# Side-chain requirements of a minibinder directed at NADH dehydrogenase 1 alpha subcomplex subunit 2

Target sequence: MAAAAVVRGIGSNLSKHLREVRLHLCQRSAASQGTRDFIEQHYVTLKKANPEFPILIRECSGVQSTLWARYGFGKEHSVSLDNMNVDQVAKALESVVNAKP

Starting minibinder sequence: GTLRIDFWPSKKEYFLYFDLDTGSFYFKELGKKKKKISFKEFLKLFNKISKIPGIPIEIDFIN

Predicted structure:
């Protein structure tokens, strides 16, 4: 499914089970390209639909792309985004949004 | 933006909010309505939280 459609389907529901999302990525690597493209193309849409939800973007040299999902009571889960394209990154986000803690 | 303090000292989860744009403060217990609180009440709660060693807490900035 195209990333735009996935993001549209998430809508305002980021906070249903989540408390915070962090995206860790490398600013330059090919392995992070899909994550960088996802942020560039869809971050604003997500933020506008979820204005009270914290989305943290961390760019560091030499790091793997990682999606960190924080749920209630400090419970965290991570998913590798390395070598994913934009559509795969969107689906990874949808998966953690819909997961029950 | 808003500063949110997410804390769970026991089996319940709570939030304190400081809305930096309006200067307003709020308190929320998970599953209940968010309610506006005074600056004095916010300070009382924040001070109480800061004195608990090892309190399970996360501090978020909501941009």
């Amino acid at each position: 499914m195209a990333a735009a459609a996935v993001v549209r389907g998430i809508g305002s529901n980021l906070s249903k089970h989540l408390r915070e999302v962090r995206l860790h990525l490398c600013q330059r690597s090919a392995a992070s390209q899909g994550t960088r493209d996802f942020i560039e193309q869809h971050y604003v849409t997500l933020k506008k639909a979820n204005p009270e939800f914290p989305i943290l973007i961390r760019e560091c040299s030499g790091v793997q792309s990682t999606l960190w999902a924080r749920y209630g009571f400090g419970k965290e889960h991570s998913v590798s985004l390395d070598n994913m394209n934009v559509d795969q990154v969107a689906k990874a986000l949808e998966s953690v949004v819909n997961a029950k803690p | 933006g808003t500063l949110r303090i997410d804390f769970w000292p026991s089996k319940k989860e709570y939030f304190l909010y400081f809305d930096l744009d309006t200067g307003s403060f709020y308190f929320k217990e998970l599953g209940k309505k968010k309610k506006k609180i005074s600056f004095k009440e916010f300070l009382k709660l924040f001070n109480k939280i800061s004195k608990i060693p090892g309190i399970p807490i996360e501090i978020d900035f909501i941009n």

The target was NADH dehydrogenase [ubiquinone] 1 alpha subcomplex subunit 2, from Euteleostomi. The site comprised strand residues Arg19, Glu20, Leu56, Arg70 and Gly72, the loop segments Pro51 to Pro54 and Phe73 to Gly74, and helical Tyr43 and Lys47. The 63-residue binder faced it mainly with its first, second and fourth strands. All structures and effects reported here were computed, and remain plausible predictions that no measurement has verified. Each round applied mutations to the binder's running best, initially the starting design, and was judged against it.

## Round 1

With p.Glu13Gln/p.Glu58Lys, predicted binding was greatly reduced. Binder Glu13, on the second strand, had formed a salt bridge with target Arg19, and had both packed against target Phe73 and hydrogen-bonded to its backbone. Binder Glu58, on the fourth strand, had rested on target Arg70. The variant could not be placed reliably, perhaps because glutamine lacks the charge to pair with one arginine while lysine would repel the other.

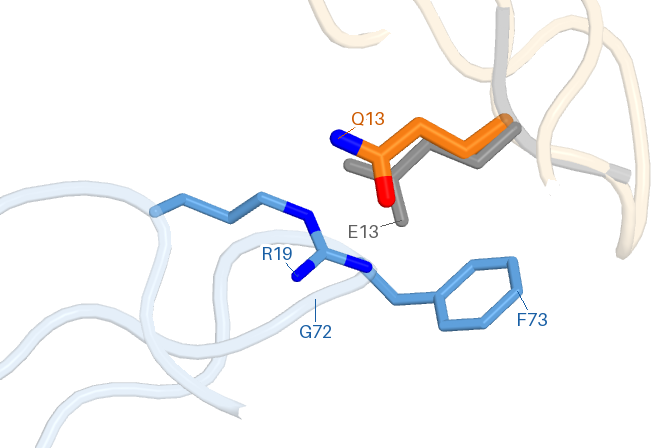
The p.Glu13Gln mutation overlaid on the earlier pose near target Arg19, Gly72 and Phe73, with the old side chain gray, the new one orange and target residues blue. Throughout, dashed lines are the polar contacts of just the one model drawn; some don't hold up in repeat predictions, and the text doesn't count them.

## Round 2

The calculation strongly disfavored p.Glu13Trp/p.Asp60Tyr. Binder Asp60, on the fourth strand, had paired with target Arg70 and touched target Pro54, while lying near the like charge of target Glu20. Neither aromatic replacement could preserve a salt bridge, and both added bulk, which may explain why no dependable complex emerged.

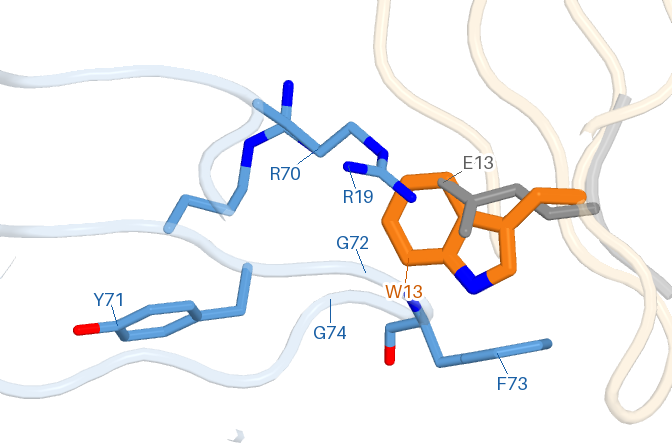
Overlay of p.Glu13Trp on the earlier pose, with target Arg19 and Arg70 to Gly74.

## Round 3

Predicted affinity decreased with p.Phe15Ser/p.Asn63Asp. Binder Phe15, on the second strand, had lain against target Arg19, and the backbone of the binder's terminal Asn63 had hydrogen-bonded to target Lys47. The variant's position was uncertain. Serine cannot offer arginine the broad face of an aromatic ring, a possible cause of the decline.

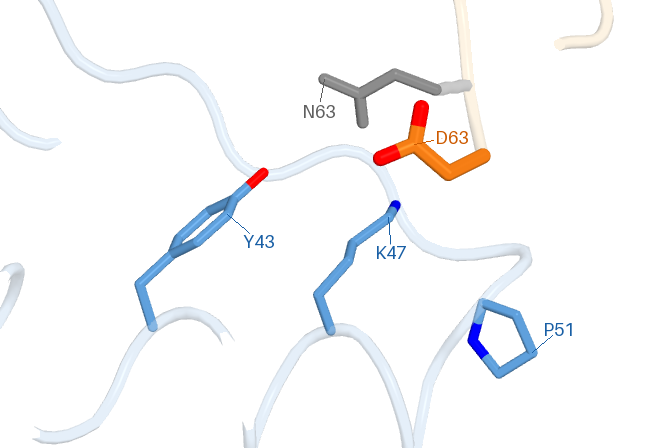
The p.Asn63Asp mutation set in the earlier pose beside target Tyr43, Lys47 and Pro51.

## Round 4

The pair p.Glu13Tyr/p.Ile62Leu was predicted to be deleterious. Tyrosine removed the charge facing target Arg19, and leucine reshaped a fourth-strand side chain that had fitted against target Glu52 and Pro54. Beta-branched isoleucine generally suits strands better than leucine does, but without a trustworthy pose neither mutation could be singled out.

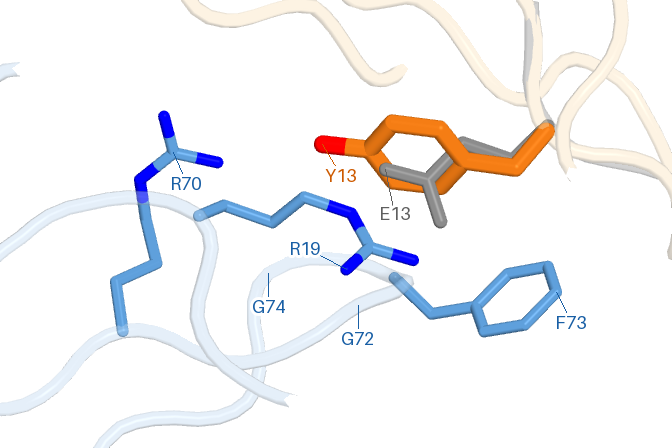
Overlay of p.Glu13Tyr on the earlier pose, near target Arg19, Arg70 and Phe73.

## Round 5

After p.Arg4Leu/p.Lys11Ile, the modelled interface deteriorated sharply. Binder Arg4, on the first strand, had hydrogen-bonded to the backbone of target Arg19 and leaned on target Pro54, despite the nearby positive charge of target Arg70. Binder Lys11, in a loop, had only grazed target Phe73. No clear binding mode remained, possibly because a leucine side chain cannot donate a hydrogen bond.

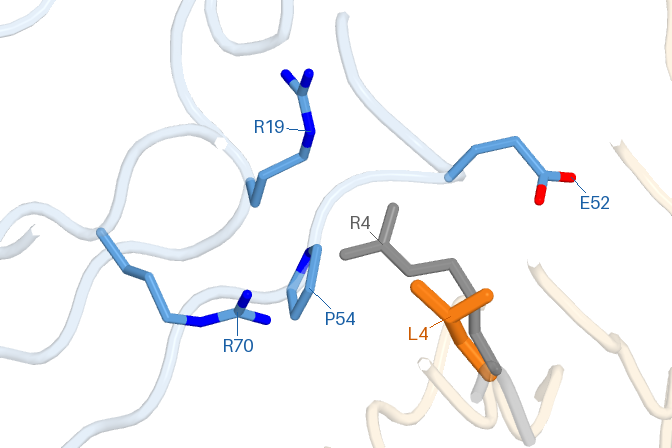
The p.Arg4Leu mutation superimposed on the earlier pose, with target Arg19, Glu52, Pro54 and Arg70.

## Round 6

Introducing p.Arg4Lys/p.Asp6Pro greatly decreased predicted affinity. Lysine kept the charge at binder position 4, but lacked the guanidinium group suited to reaching the backbone of target Arg19. Proline removed the salt bridge from binder Asp6 to target Arg70 and, having no backbone amide hydrogen, may have disturbed the first strand. The new contacts could not be established.

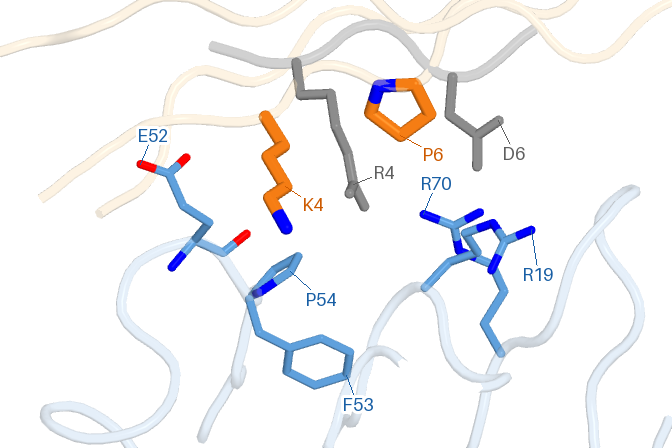
Overlay of p.Arg4Lys/p.Asp6Pro on the earlier pose, near target Arg19, Pro54 and Arg70.

## Round 7

The combination p.Glu13Asn/p.Asp60Arg was predicted to be highly deleterious. It withdrew acidic partners from target Arg19 and Arg70, and left the binder without a well-defined position. Arginine at binder position 60 might have complemented target Glu20, but would also have brought positive charge close to target Arg70.

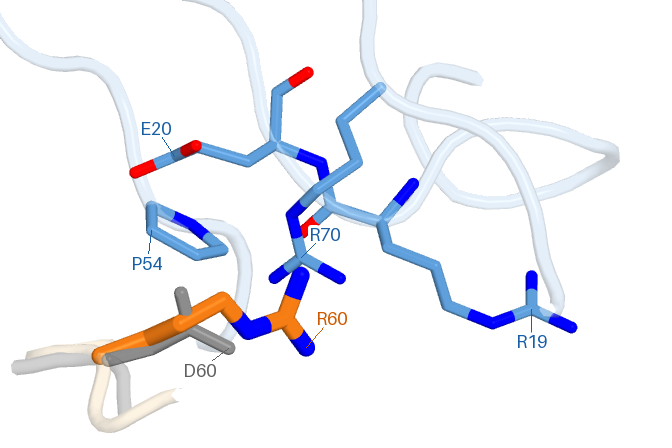
The p.Asp60Arg mutation set in the earlier pose among target Arg19, Glu20, Pro54 and Arg70.

## Round 8

Predicted binding was reduced by p.Trp8Tyr/p.Phe15Glu. Binder Trp8, on the first strand, had covered target Phe73 and Gly74, and binder Phe15 had met target Arg19. The variant's placement was unresolved. Tyrosine offers less surface than tryptophan, and glutamate, like serine earlier, removed the ring at position 15, so lost packing may have outweighed any new attraction to the arginine.

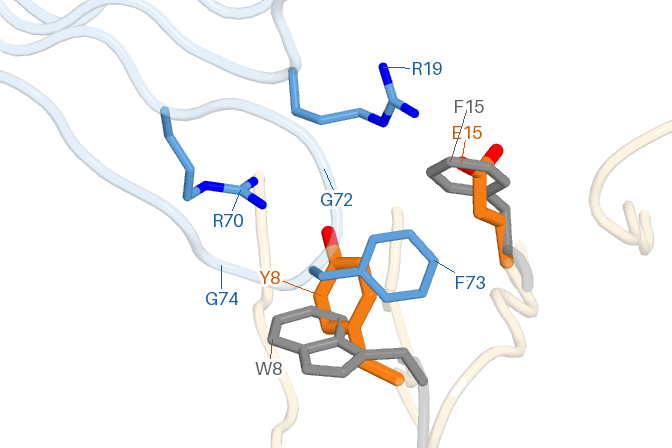
Overlay of p.Trp8Tyr/p.Phe15Glu on the earlier pose, with target Arg19, Phe73 and Gly74.

## Round 9

With p.Pro9Thr/p.Glu58Leu, predicted binding was greatly improved, and this variant became the running best. Binder Pro9, in a loop, had made no consistent contact, whereas threonine brushed target Phe73. Binder Leu58 lay against target Arg70, as glutamate had done without forming a salt bridge. Leucine may better match the aliphatic stem of that arginine, and removing proline may have relaxed the loop following binder Trp8. These modest contact changes did not fully explain so large a gain, and neither mutation was tested alone.

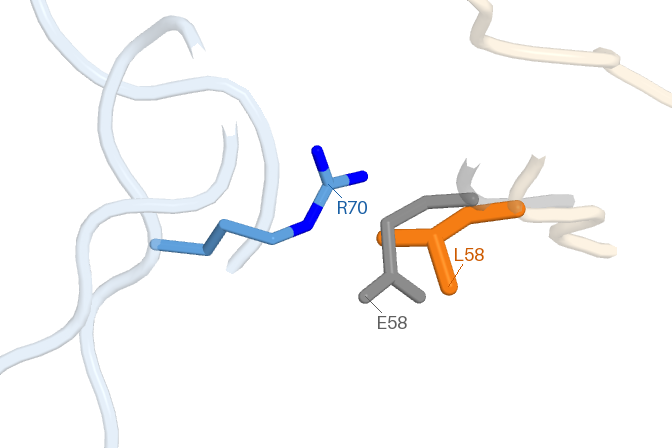
The p.Glu58Leu mutation beside target Arg70.

## Round 10

On this new background, p.Glu13Asp/p.Ile62Leu was strongly disfavored by the calculation. In the running best, binder Glu13 packed against target Gly72 as well as engaging target Arg19 and Phe73. Aspartate retains the charge but is a methylene shorter, so reach may matter. However, leucine again replaced the isoleucine facing target Glu52 and Pro54, and the variant gave no reliable pose to help separate the effects.

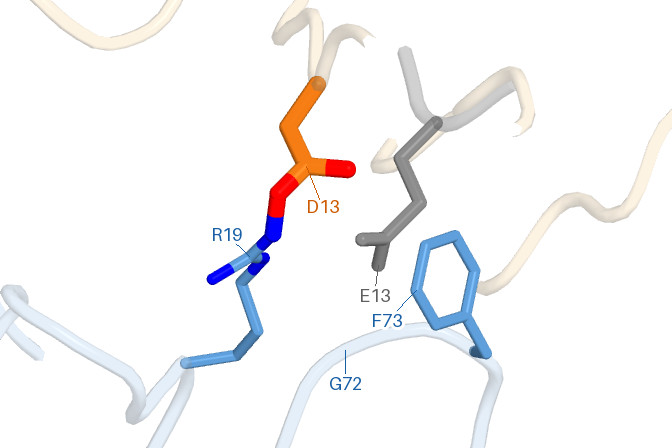
The p.Glu13Asp mutation with target Arg19, Gly72 and Phe73.

## Round 11

A large decrease in predicted affinity followed p.Glu13Asn/p.Pro56Lys. Binder Pro56 had no persistent contact with the target, although it may have shaped its own loop. Asparagine lacked both the charge and the length with which binder Glu13 had reached target Arg19 and Phe73. As with every earlier replacement of that glutamate, the complex could not be modelled with confidence.

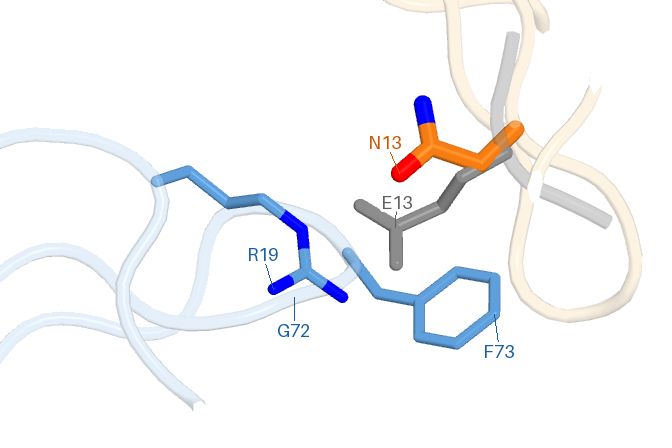
Overlay of p.Glu13Asn on the earlier pose, near target Arg19, Gly72 and Phe73.

## Round 12

The loop mutations p.Leu30Pro/p.Lys34Ala made the modelled interface deteriorate severely. Binder Leu30 had lightly touched target Arg19, and binder Lys34 had formed a salt bridge with target Glu52; neither replacement held a lasting contact. Binder Glu13 also ceased to pack against target Gly72. The missing charge pair and a loop distorted by proline were both plausible causes.

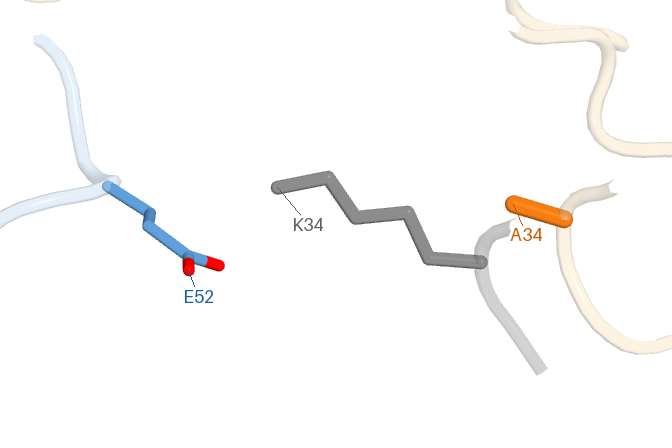
The p.Lys34Ala mutation with target Glu52.

## Round 13

For p.Lys34Ser/p.Asp60Trp, predicted binding was much reduced. Serine lost the salt bridge to target Glu52, while tryptophan gave up that to target Arg70 and settled against target Glu20 and Pro54. Binder Arg4 gained a hydrogen bond to the backbone of target Glu52, evidently without compensating. A second large decline on removing binder Lys34 suggested that its charge mattered, although tryptophan's bulk could also have contributed.

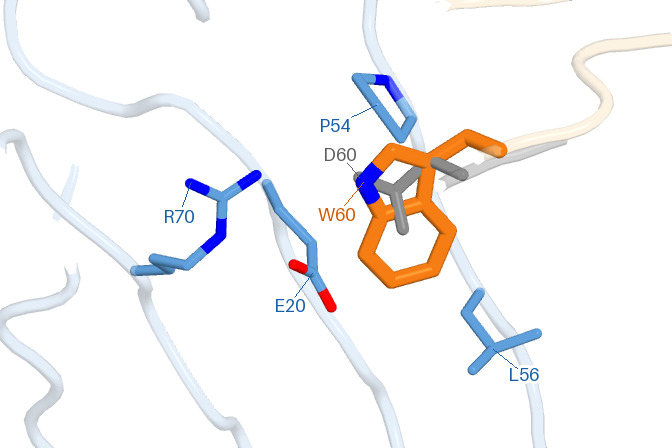
The p.Asp60Trp mutation among target Glu20, Pro54, Leu56 and Arg70.

## Round 14

The pair p.Lys11Arg/p.Asn63Asp was predicted to be about neutral and was not carried forward. Arginine skimmed target Phe73 just as lysine had. Binder Asn63, by now only loosely touching target Tyr43, Lys47 and Pro51, gave way to an aspartate that hydrogen-bonded to that tyrosine. Such a terminal bond may add little because water competes for it. The result also pointed, tentatively, to the loss of binder Phe15 as the liability in round 3.

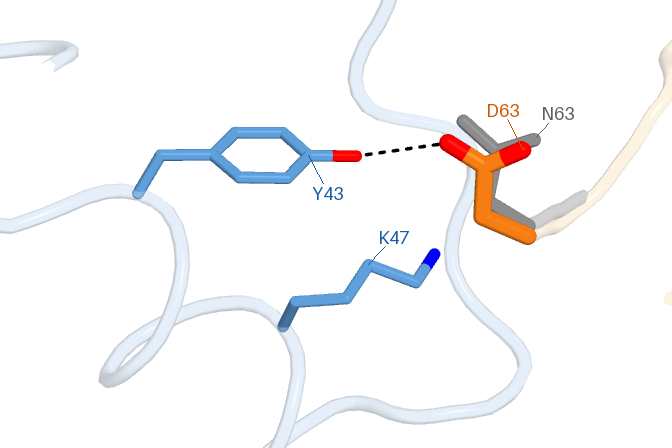
The p.Asn63Asp mutation beside target Tyr43 and Lys47.

## Round 15

The calculation disfavored p.Ile62Thr/p.Asn63Tyr. Binder Thr62 kept the contact with target Pro54 and hydrogen-bonded to target Lys47 and the backbone of target Phe53, but no longer packed against target Glu52. The backbone of binder Tyr63 also bonded to target Lys47, and binder Tyr17 came to rest on target Glu52. The added polar bonds may not have repaid the cost of shedding water and losing isoleucine's nonpolar surface.

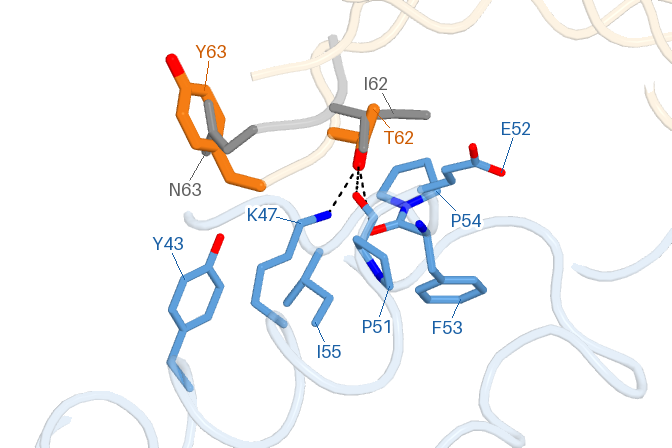
The p.Ile62Thr/p.Asn63Tyr mutations with target Tyr43, Lys47 and Pro51 to Ile55.

## Round 16

Predicted affinity increased with p.Ser10Lys/p.Asp60Leu, and both mutations entered the running best. Lysine at binder loop position 10, like serine, made only glancing contact with target Phe73. Binder Leu60 stayed against target Pro54, giving up the salt bridge to target Arg70 but also removing a negative charge near target Glu20. That relief, with a nonpolar fit to proline, may have been the advantage, although the lysine's share was not isolated. Tyrosine, arginine and tryptophan had removed the same charge, but were larger and came with other potentially costly mutations.

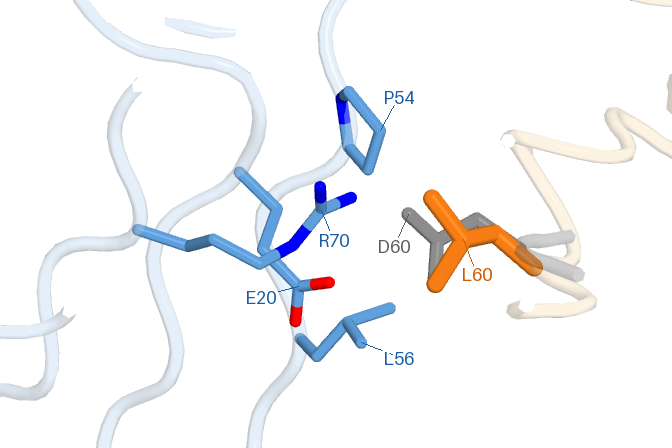
The p.Asp60Leu mutation among target Glu20, Pro54, Leu56 and Arg70.

## Round 17

The mutations p.Arg4Tyr/p.Asn63Gln were predicted to be strongly deleterious. Binder Asn63 had been marginal beside target Tyr43, Lys47 and Pro51, whereas binder Arg4 had still bonded to the backbone of target Arg19 and lain across target Pro54. No convincing pose was found, and the likelier cause was a rigid ring unable to reproduce arginine's geometry.

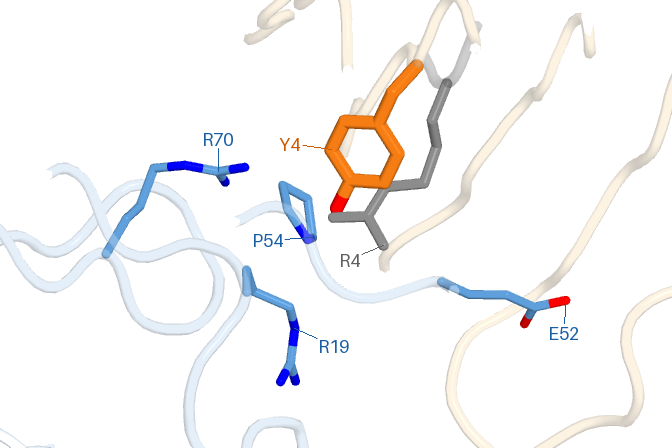
Overlay of p.Arg4Tyr on the earlier pose, with target Arg19, Glu52, Pro54 and Arg70.

## Round 18

With p.Arg4Glu/p.Lys12Leu, the modelled interface deteriorated greatly. Binder Lys12, in a loop, had scarcely reached target Phe73. Glutamate at binder position 4 might have attracted target Arg70, but could not donate a hydrogen bond to the backbone of target Arg19. The binder's placement again became uncertain, suggesting that arginine's contacts outweighed its repulsion.

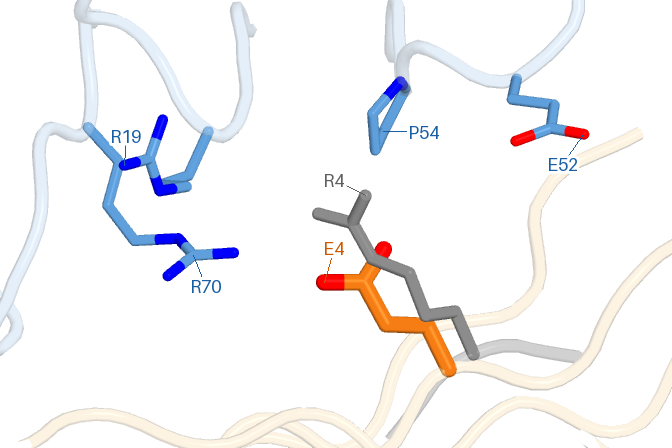
The p.Arg4Glu mutation set in the earlier pose near target Arg19, Glu52, Pro54 and Arg70.

## The final design and the preferences of the site

The overall best design came from round 16 and carried p.Pro9Thr/p.Ser10Lys/p.Glu58Leu/p.Asp60Leu. Its predicted binding was greatly improved over the start, and its interface was modelled with confidence.

Final sequence: GTLRIDFWTKKKEYFLYFDLDTGSFYFKELGKKKKKISFKEFLKLFNKISKIPGIPILILFIN

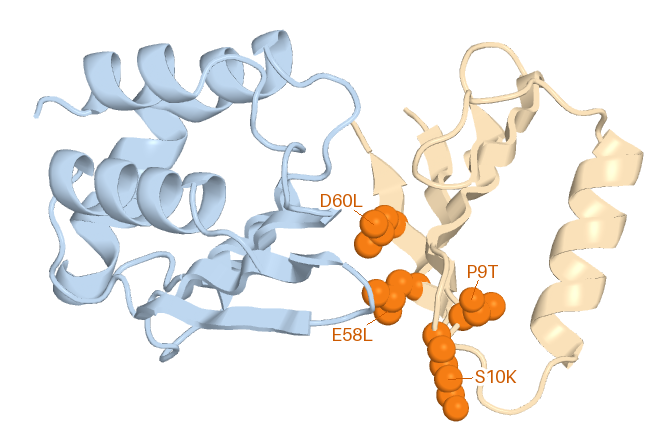
The whole final complex, with the target pale blue, the binder pale orange and side chains that differ from the start as orange spheres.

Because mutations came in pairs, preferences at single positions remained inferences. The predictions favored a binder with long, precisely placed polar side chains: Glu13 toward target Arg19 and Phe73, Arg4 toward the backbone of target Arg19, and Lys34 toward target Glu52, together with the shorter Asp6 toward target Arg70. Around these they favored aromatic surface, with binder Trp8 on target Phe73 and Gly74 and binder Phe15 on target Arg19. Along the binder's fourth strand they favored medium aliphatic residues, with Leu58 against target Arg70 and Leu60 and Ile62 against target Pro54.

Binder positions 11 and 63 appeared to tolerate similar side chains. The predictions disfavored variants that replaced binder Arg4 or Glu13, even conservatively, removed the charge at 34 or the ring at 15, or put proline at 6 or 30. They likewise argued against very large residues at binder position 60, and against trading the nonpolar packing of position 62 for additional hydrogen bonds.